# Design review: an antibody Fv against the PB1 domain of rice IAA9

Target, the PB1 domain of the auxin-responsive protein IAA9 from Oryza sativa subsp. japonica: ANYVKVKKEGDAIGRKVDLALHSSYDELAATLARMFPTNDHQGEKKMANDDHGDAAGPVVTYEDGDGDWMLVGDVPWDDFARSVKRLKILG

Starting Fv: VH: QVQLQQPGAELVMPGASVKLSCKASGYDFTRYTYHWVKQRPGEGLEWIGEIIPVLDKINDNQKFKGKATLTVDKSSSTAYMQLSSLTSEDSAVYYCARTKAPSWGGNEIEYWGQGTSVTVSS VL: DIQMTQSPSSLSASLGGKVTITCKASQDIYNRLAWYQHKPGKGPRLLIHYASTLQPGIPSRFSGSGSGRDYSFSISNLEPVDIATYYCLQSYSGRTFGAGTKLELK

In silico complex, binder last:
Amino acid sequence: ANYVKVKKEGDAIGRKVDLALHSSYDELAATLARMFPTNDHQGEKKMANDDHGDAAGPVVTYEDGDGDWMLVGDVPWDDFARSVKRLKILG
Amino acid sequence: QVQLQQPGAELVMPGASVKLSCKASGYDFTRYTYHWVKQRPGEGLEWIGEIIPVLDKINDNQKFKGKATLTVDKSSSTAYMQLSSLTSEDSAVYYCARTKAPSWGGNEIEYWGQGTSVTVSS
Amino acid sequence: DIQMTQSPSSLSASLGGKVTITCKASQDIYNRLAWYQHKPGKGPRLLIHYASTLQPGIPSRFSGSGSGRDYSFSISNLEPVDIATYYCLQSYSGRTFGAGTKLELK
């Protein structure tokens, strides 16, 4: 197990994600979408941190092992999974 | 339809400062990382630094500490770089650029402006 | 600071031919390497990321390979549109461009 705390900005309650059950950013994005549903994503399958300039999903950030905040997706998955301390969903 | 609009040219005096602009359009400005890259005439590309608007975070090349200052104006979807204490060494084309979406473990620079040609002359 | 040594500095090759450009990092960069094409008057164009992954829309005659410190980039079936300067860029720690390779056709 590799539990990481996740909090959406503006929500009082955080959640936990077991990263050991995930092997890619796509899997993580799907999990986060289920945990923090929004009205905007109900009809679209490409709402996570997509590379399209008009993507509708929220920005996801993380705190790394050195305490620096980074954008989710900035490093290969294995490096991310080893270094992430917690996640924050903005906006 | 991602666009990064830069002025074509700036003519400036030695010792002065100049603030270069990079106007984004066609997407949500704050989701991405913005980079600045220098190219002197006849020379290669040189990374100056990056700014991440949602984090209010700057990472820069130590070589440009004290020379380049990166900022953003989120309300106008514009990234800025101020160059100070200009000398002939600062005469170059300066590109702004934006990363790919943060997916698949990479944040490679993908979209580039056309560049601003800065000429420092006395 | 990570230094990138790109070779050669210039190439001259025939239409339909193949060229190979190399970049060597001063330390392991774990495939955090991209290749760019740069033509005068335009911003650079991303061709390959993560050492070997071709960008959408880039012809398959462009390829990249390598790992650790040693990376290669090749163009096969050269066309006149390939006249440009090519750069590697490491993104493991900060960003460092190679010095560039100017490609000319005979």

In the starting design, heavy-chain CDR-H2 lay against target strand residues Thr61, Trp69, Met70, Leu71 and Leu90, while heavy-chain Arg31 reached Ala55, Gly57 and Val59. CDR-H3 met the target at Asn49 to Asp51 and at Gly73 and Asp74, and light-chain Arg32 touched Asp74 and Pro76. Numbering is sequential along each chain.

All structures and binding outcomes here were computed, not measured. Each candidate was built on and compared with the reference, the best design up to that point.

## 1. Heavy-chain 32 and 57

Changing heavy-chain tyrosine 32 to lysine and lysine 57 to tyrosine was predicted to be highly detrimental to binding. Tyr32 had only grazed target Asp50 and Asp51, while Lys57 had hydrogen-bonded to the backbone of target Trp69. The candidate had no reliable pose, leaving the cause unclear, and the starting design remained the reference.

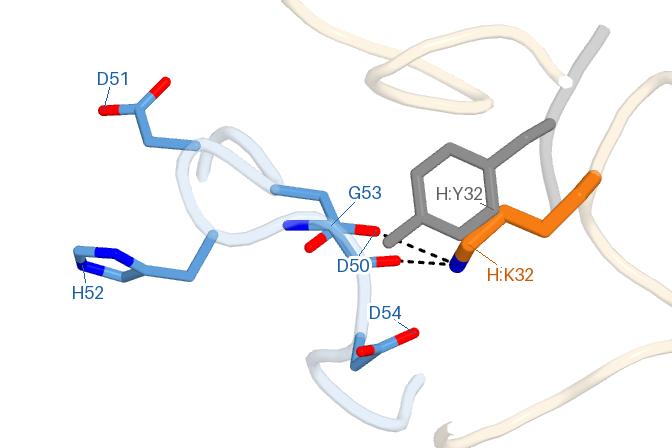
Heavy-chain tyrosine 32 to lysine near target Asp50 to Asp54, with the old side chain gray, the new one orange and target residues blue. Here and below, any dashes link polar atoms that lie close in one sampled model; the discussion ignores those that don't recur across predictions.

## 2. Heavy-chain 101 and light-chain 30

With heavy-chain alanine 101 changed to glycine and light-chain tyrosine 30 to arginine, the binder was expected to bind far better. Both edits were kept. Where Tyr30 had made no lasting contact, Arg30 rested on target Pro76 and formed a salt bridge with Asp79. Gly101 gave up alanine's packing against target Asp50 and Asp51.

The pose shifted, bringing heavy-chain Trp104 onto target Leu28 and breaking backbone hydrogen bonds to target Gly73 and Asp74. Charge pairing and a more flexible CDR-H3 could both have helped.

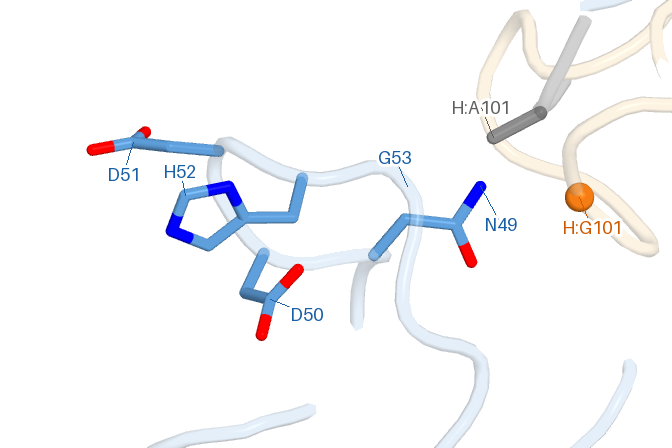
Heavy-chain alanine 101 to glycine, with target Asn49 to Gly53.

## 3. Heavy-chain 55 and 101

This candidate changed heavy-chain leucine 55 to aspartate and glycine 101 to methionine; predicted affinity fell sharply, and it was dropped. Leu55 had covered target Thr61, Trp69, Met70 and Leu71, whereas Gly101 had scarcely met the target. No dependable pose emerged. A charge on that largely nonpolar patch was plausibly costly, though methionine may also have crowded CDR-H3.

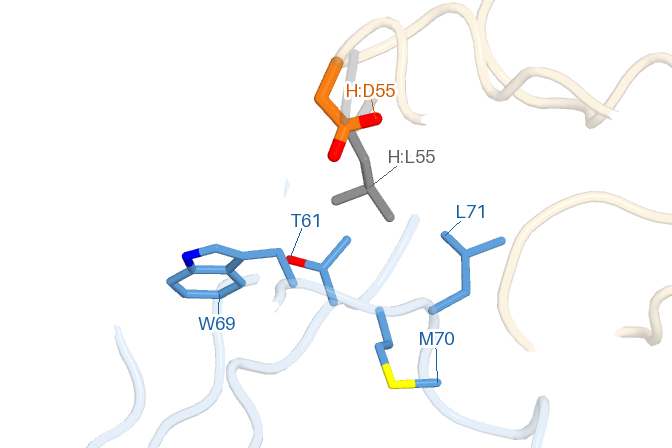
Heavy-chain leucine 55 to aspartate, laid onto the earlier pose, with target Thr61, Trp69, Met70 and Leu71.

## 4. Heavy-chain 105 and light-chain 91

For heavy-chain glycine 105 to serine with light-chain serine 91 to glycine, the model indicated essentially unaltered binding, so the reference stood. Position 105 lost its backbone hydrogen bond to target Gly73, and position 91 had no stable contact before or after. A new hydrogen bond from light-chain Arg32 to the target Val75 backbone may have offset the loss.

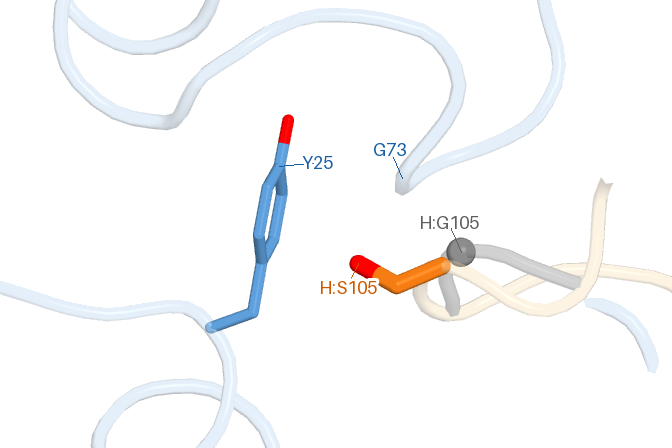
Heavy-chain glycine 105 to serine, with target Tyr25 and Gly73.

## 5. Heavy-chain 105 and 107, light-chain 31

Heavy-chain glycine 105 to serine and asparagine 107 to valine, with light-chain asparagine 31 to aspartate, were together predicted to benefit binding. This candidate became the reference. Asn107 had merely brushed target Asp74, but Val107 packed against Leu71 and Gly73, a surface suited to a small hydrophobe. Ser105 traded the backbone bond to target Gly73 for a hydrogen bond to Asp50.

Position 31 stayed out of contact, although neighboring light-chain Arg32 gained hydrogen bonds to the target backbone at Gly73 and Asp74. No single edit could be credited.

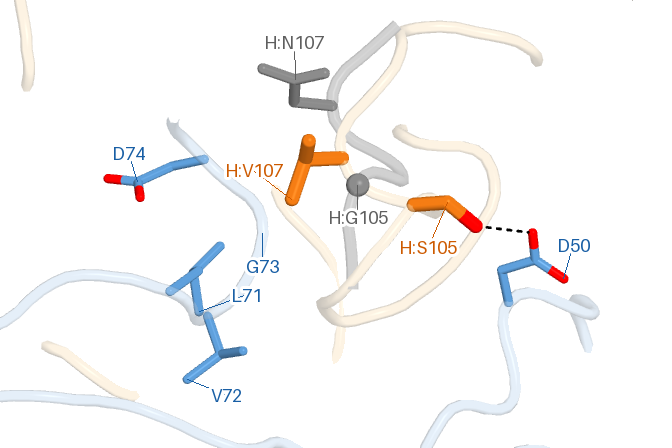
Heavy-chain asparagine 107 to valine and glycine 105 to serine, with target Asp50 and Leu71 to Asp74.

## 6. Heavy-chain 104 and light-chain 92

Once heavy-chain tryptophan 104 became leucine and light-chain tyrosine 92 became serine, the binder was expected to bind better, and both edits were carried forward. Leu104 kept tryptophan's contacts with target Tyr25, Leu28, Ala29, Val60 and Val72, including the backbone hydrogen bond to Val72. It gave up Leu32, Met47 and Ala48 and added Pro58.

Ser92 lost tyrosine's hydrogen bond to target Asp79 and most of its contact with Pro76. Heavy-chain Ser103 gained a hydrogen bond to the target Pro58 backbone, while heavy-chain Lys57 exchanged its Trp69 bond for packing on Met70. Smaller side chains may have let CDR-H3 seat more closely.

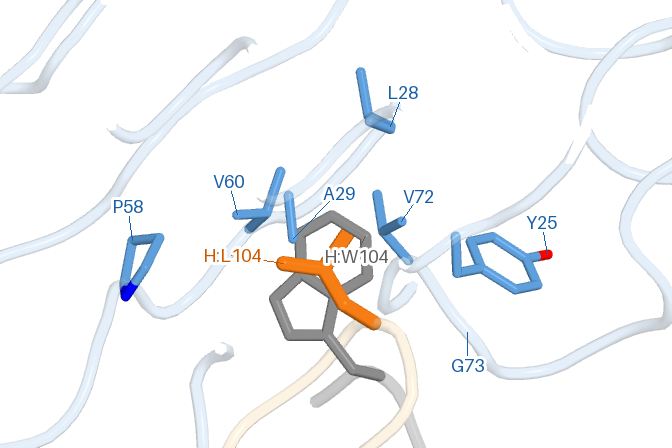
Heavy-chain tryptophan 104 to leucine, with target Tyr25, Leu28, Ala29, Pro58, Val60 and Val72.

## 7. Heavy-chain 31 and 55

The edits were heavy-chain arginine 31 to lysine and leucine 55 to asparagine; computed affinity dropped steeply, and neither was kept. Arg31 had formed a salt bridge with target Asp54, hydrogen-bonded to the Gly57 backbone and lain against Val59. In a shifted pose, Lys31 only skimmed these residues, and Asn55 left the Trp69 patch. Lysine may have lacked arginine's reach and multiple donors, while asparagine probably suited the nonpolar surface poorly.

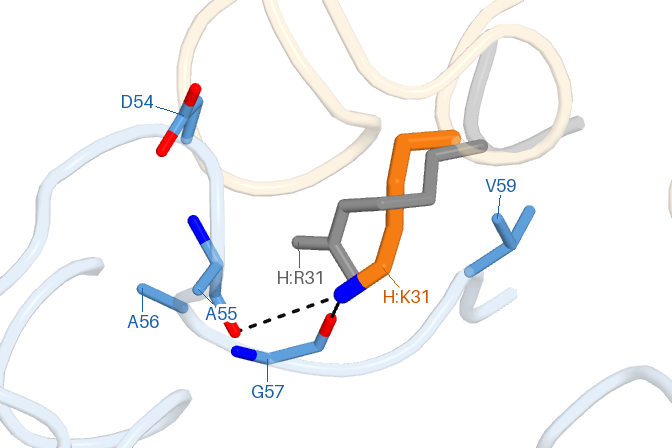
Heavy-chain arginine 31 to lysine, the old binder laid onto the new pose, with target Asp54 to Gly57 and Val59.

## 8. Heavy-chain 102 and 103

Modelling heavy-chain proline 102 to tyrosine with serine 103 to methionine gave severely impaired binding, and the reference was retained. Tyr102 kept proline's contacts with target Pro58 and Val59, adding Leu71 and a hydrogen bond to the Pro58 backbone. Met103 lost serine's bonds to the target backbone at Pro58 and Val60 and moved onto Leu28, Ala29 and Val72. As the pose shifted, heavy-chain Leu104 lost Leu28, Ala29 and Val60, suggesting that methionine had displaced it.

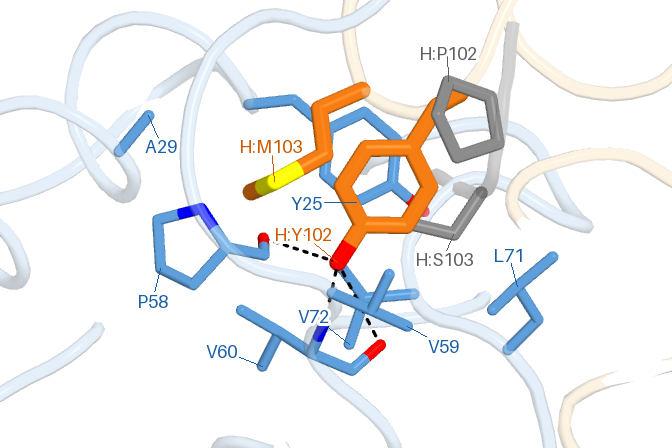
Heavy-chain proline 102 to tyrosine and serine 103 to methionine, the old binder laid onto the new pose, with target Tyr25, Ala29, Pro58 to Val60, Leu71 and Val72.

## 9. Heavy-chain 31, 101 and 102

Heavy-chain arginine 31 to tyrosine, glycine 101 to aspartate and proline 102 to leucine were jointly predicted to harm binding and were set aside. Tyr31 retained target Val59 but lost arginine's polar contacts. Asp101 and Leu102 both reached target Ala56, with position 102 leaving Pro58. Heavy-chain Ser103 lost both its hydrogen bonds to the target backbone, perhaps because glycine and proline had set the loop's shape.

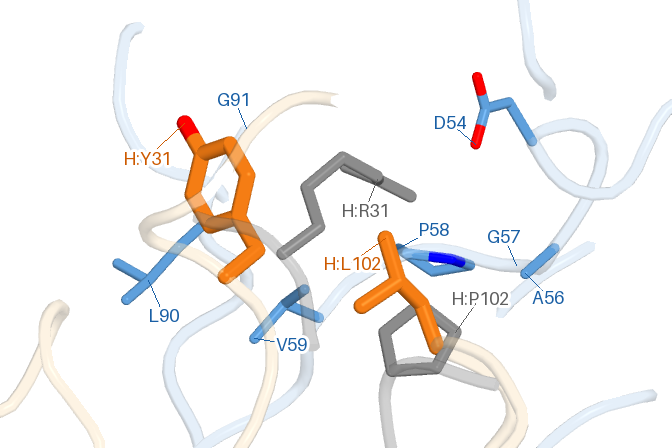
Heavy-chain proline 102 to leucine and arginine 31 to tyrosine, with target Asp54, Ala56 to Val59, Leu90 and Gly91.

## 10. Heavy-chain 31 and 105

With heavy-chain arginine 31 changed to glutamine and serine 105 to glycine, the binder was expected to bind far worse, so the reference held. Gln31 touched only target Val59, its neutral amide unable to replace the Asp54 salt bridge. Gly105 lost the hydrogen bond that serine made to target Asp26 in the reference. The pose moved, and heavy-chain Ser103 released target Pro58. Either edit could have contributed.

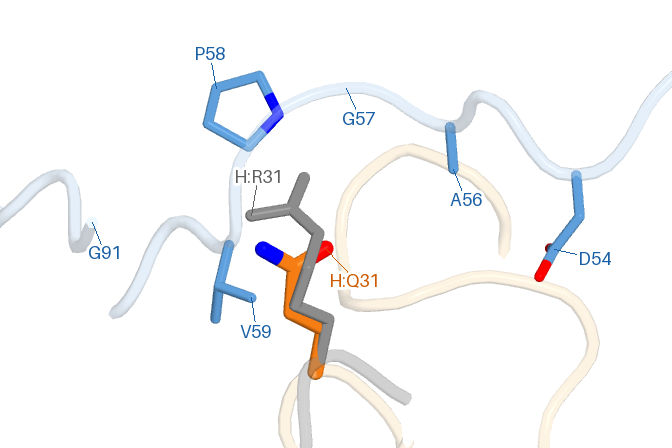
Heavy-chain arginine 31 to glutamine, with target Asp54, Ala56 to Val59 and Gly91.

## 11. Heavy-chain 28, 55 and 101

This candidate changed heavy-chain aspartate 28 to glutamate, leucine 55 to isoleucine and glycine 101 to aspartate; predicted affinity decreased greatly, and it was discarded. Position 28 remained out of contact, Ile55 kept leucine's partners except target Leu71, and Asp101 grazed target Ala56. Heavy-chain Ser103 again lost both backbone bonds. Because candidate 9 shared that loss and Asp101, the aspartate may have distorted CDR-H3.

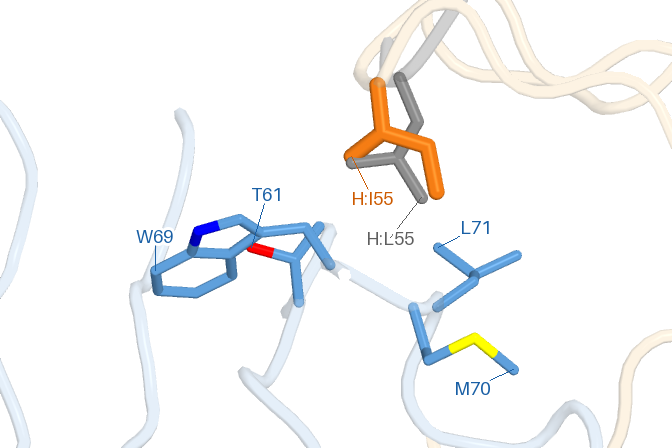
Heavy-chain leucine 55 to isoleucine, with target Thr61, Trp69, Met70 and Leu71.

## 12. Heavy-chain 27 and 100

The model returned about the same binding for heavy-chain tyrosine 27 to histidine with lysine 100 to methionine, and neither was adopted. Neither original residue had engaged the target consistently. His27 just reached target Asp54 and Met100 made no lasting contact, which fitted positions peripheral to the interface.

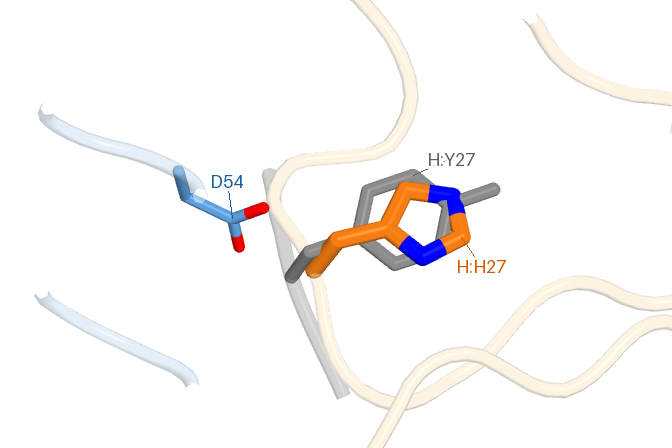
Heavy-chain tyrosine 27 to histidine, with target Asp54.

## 13. Heavy-chain 27 and 105

Heavy-chain tyrosine 27 to phenylalanine with serine 105 to leucine was predicted to be neutral, leaving the reference in place. Phe27 gained contact with target Asp54. Leu105 replaced the hydrogen bond to target Asp26 with packing on Tyr25 and Asp26, while heavy-chain Leu104 lost Tyr25. Serine's bond therefore seemed replaceable, pointing toward Arg31 as the larger loss in candidate 10.

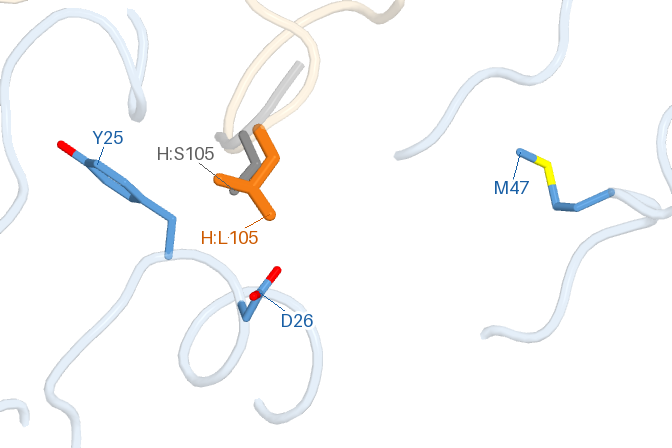
Heavy-chain serine 105 to leucine, with target Tyr25, Asp26 and Met47.

## 14. Heavy-chain 100 and 101

After heavy-chain lysine 100 became glycine and glycine 101 became lysine, the binder was expected to bind worse, and the pair was rejected. Neither position had held a stable contact, and Lys101 only brushed target Gly53. Yet the pose shifted, separating heavy-chain Leu55 from target Leu71 and heavy-chain Pro102 from target Val59. Moving the glycine probably changed how CDR-H3 could bend.

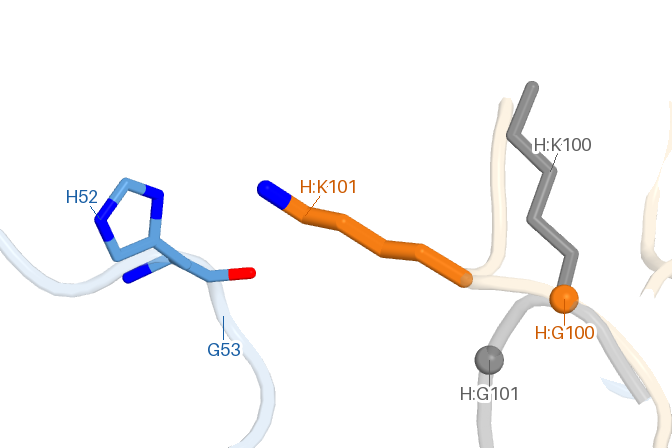
Heavy-chain glycine 101 to lysine and lysine 100 to glycine, the old binder laid onto the new pose, with target His52 and Gly53.

## 15. Heavy-chain 101, 104 and 111

The edits were heavy-chain glycine 101 to glutamine, leucine 104 to alanine and tyrosine 111 to valine; modelled affinity fell a long way, and none was kept. In an altered pose, Ala104 lost all of leucine's hydrophobic packing and made only a backbone hydrogen bond to target Trp77. Gln101 gained contacts with target Gly53 and Asp54, while position 111 stayed off the interface. Alanine was probably too small to anchor the loop, though the other edits may have contributed.

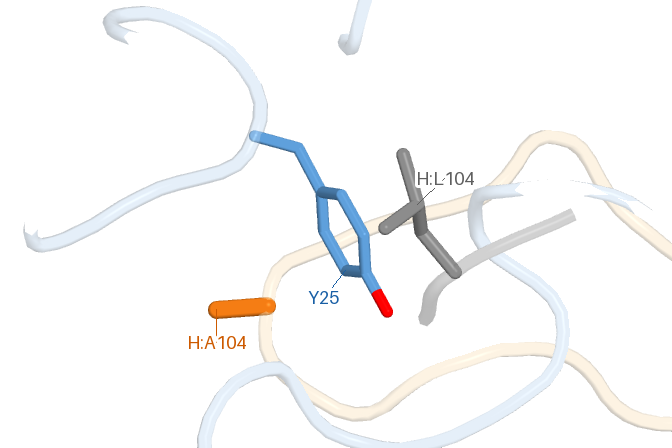
Heavy-chain leucine 104 to alanine, the old binder laid onto the new pose, with target Tyr25.

## 16. Heavy-chain 110 and light-chain 92

For heavy-chain glutamate 110 to lysine with light-chain serine 92 to tyrosine, the model predicted impaired binding, and the reference stayed. Position 110, previously unengaged, gained a salt bridge with target Asp54. Tyr92 packed against target Pro76 without recovering its Asp79 bond, and heavy-chain Lys57 left target Met70. These contacts did not readily explain the decline.

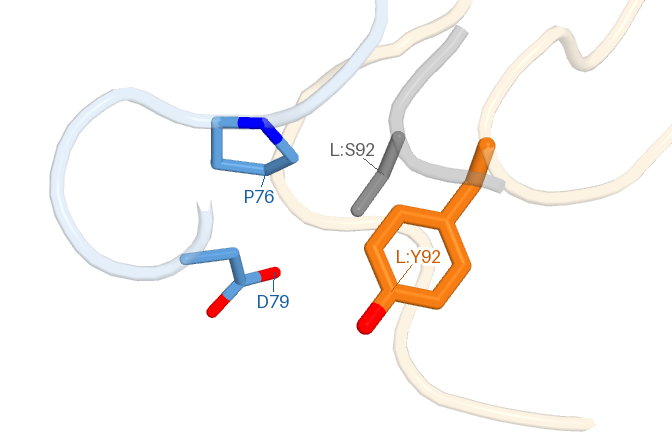
Light-chain serine 92 to tyrosine, with target Pro76 and Asp79.

## What the predictions favored

Candidate 6 was the best overall, with a confidently modelled interface and far better predicted binding than the starting design. It carried heavy-chain Gly101, Leu104, Ser105 and Val107, and light-chain Arg30, Asp31 and Ser92.

Final Fv: VH: QVQLQQPGAELVMPGASVKLSCKASGYDFTRYTYHWVKQRPGEGLEWIGEIIPVLDKINDNQKFKGKATLTVDKSSSTAYMQLSSLTSEDSAVYYCARTKGPSLSGVEIEYWGQGTSVTVSS VL: DIQMTQSPSSLSASLGGKVTITCKASQDIRDRLAWYQHKPGKGPRLLIHYASTLQPGIPSRFSGSGSGRDYSFSISNLEPVDIATYYCLQSSSGRTFGAGTKLELK

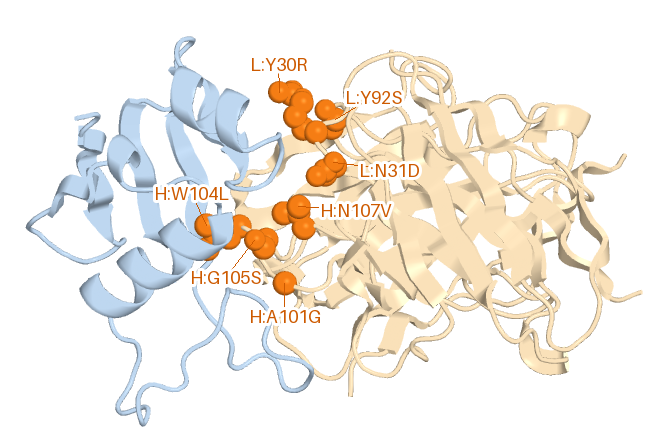
The final complex, with the target pale blue, the binder pale orange and side chains that differ from the start as orange spheres.

Because edits always came in groups, individual preferences remained inferences. The predictions favored two hydrophobic anchors: heavy-chain Leu104 among target Tyr25, Leu28, Ala29, Pro58, Val60 and Val72, and heavy-chain Leu55 on target Thr61, Trp69, Met70 and Leu71. They also favored arginine at heavy-chain 31 for target Asp54 and Gly57, and at light-chain 30 for target Asp79, alongside light-chain Arg32 bonding to the target backbone.

In CDR-H3, the preferred arrangement was Gly101 and Pro102 followed by a small hydrogen-bonding Ser103 against the target Pro58 and Val60 backbone, with Val107 beside target Gly73. Heavy-chain 27 and 105 appeared more tolerant. The changes to avoid, by these predictions, were replacing heavy-chain Arg31, putting polar residues at heavy-chain 55, enlarging heavy-chain 101 to 103, and shrinking heavy-chain 104 to alanine.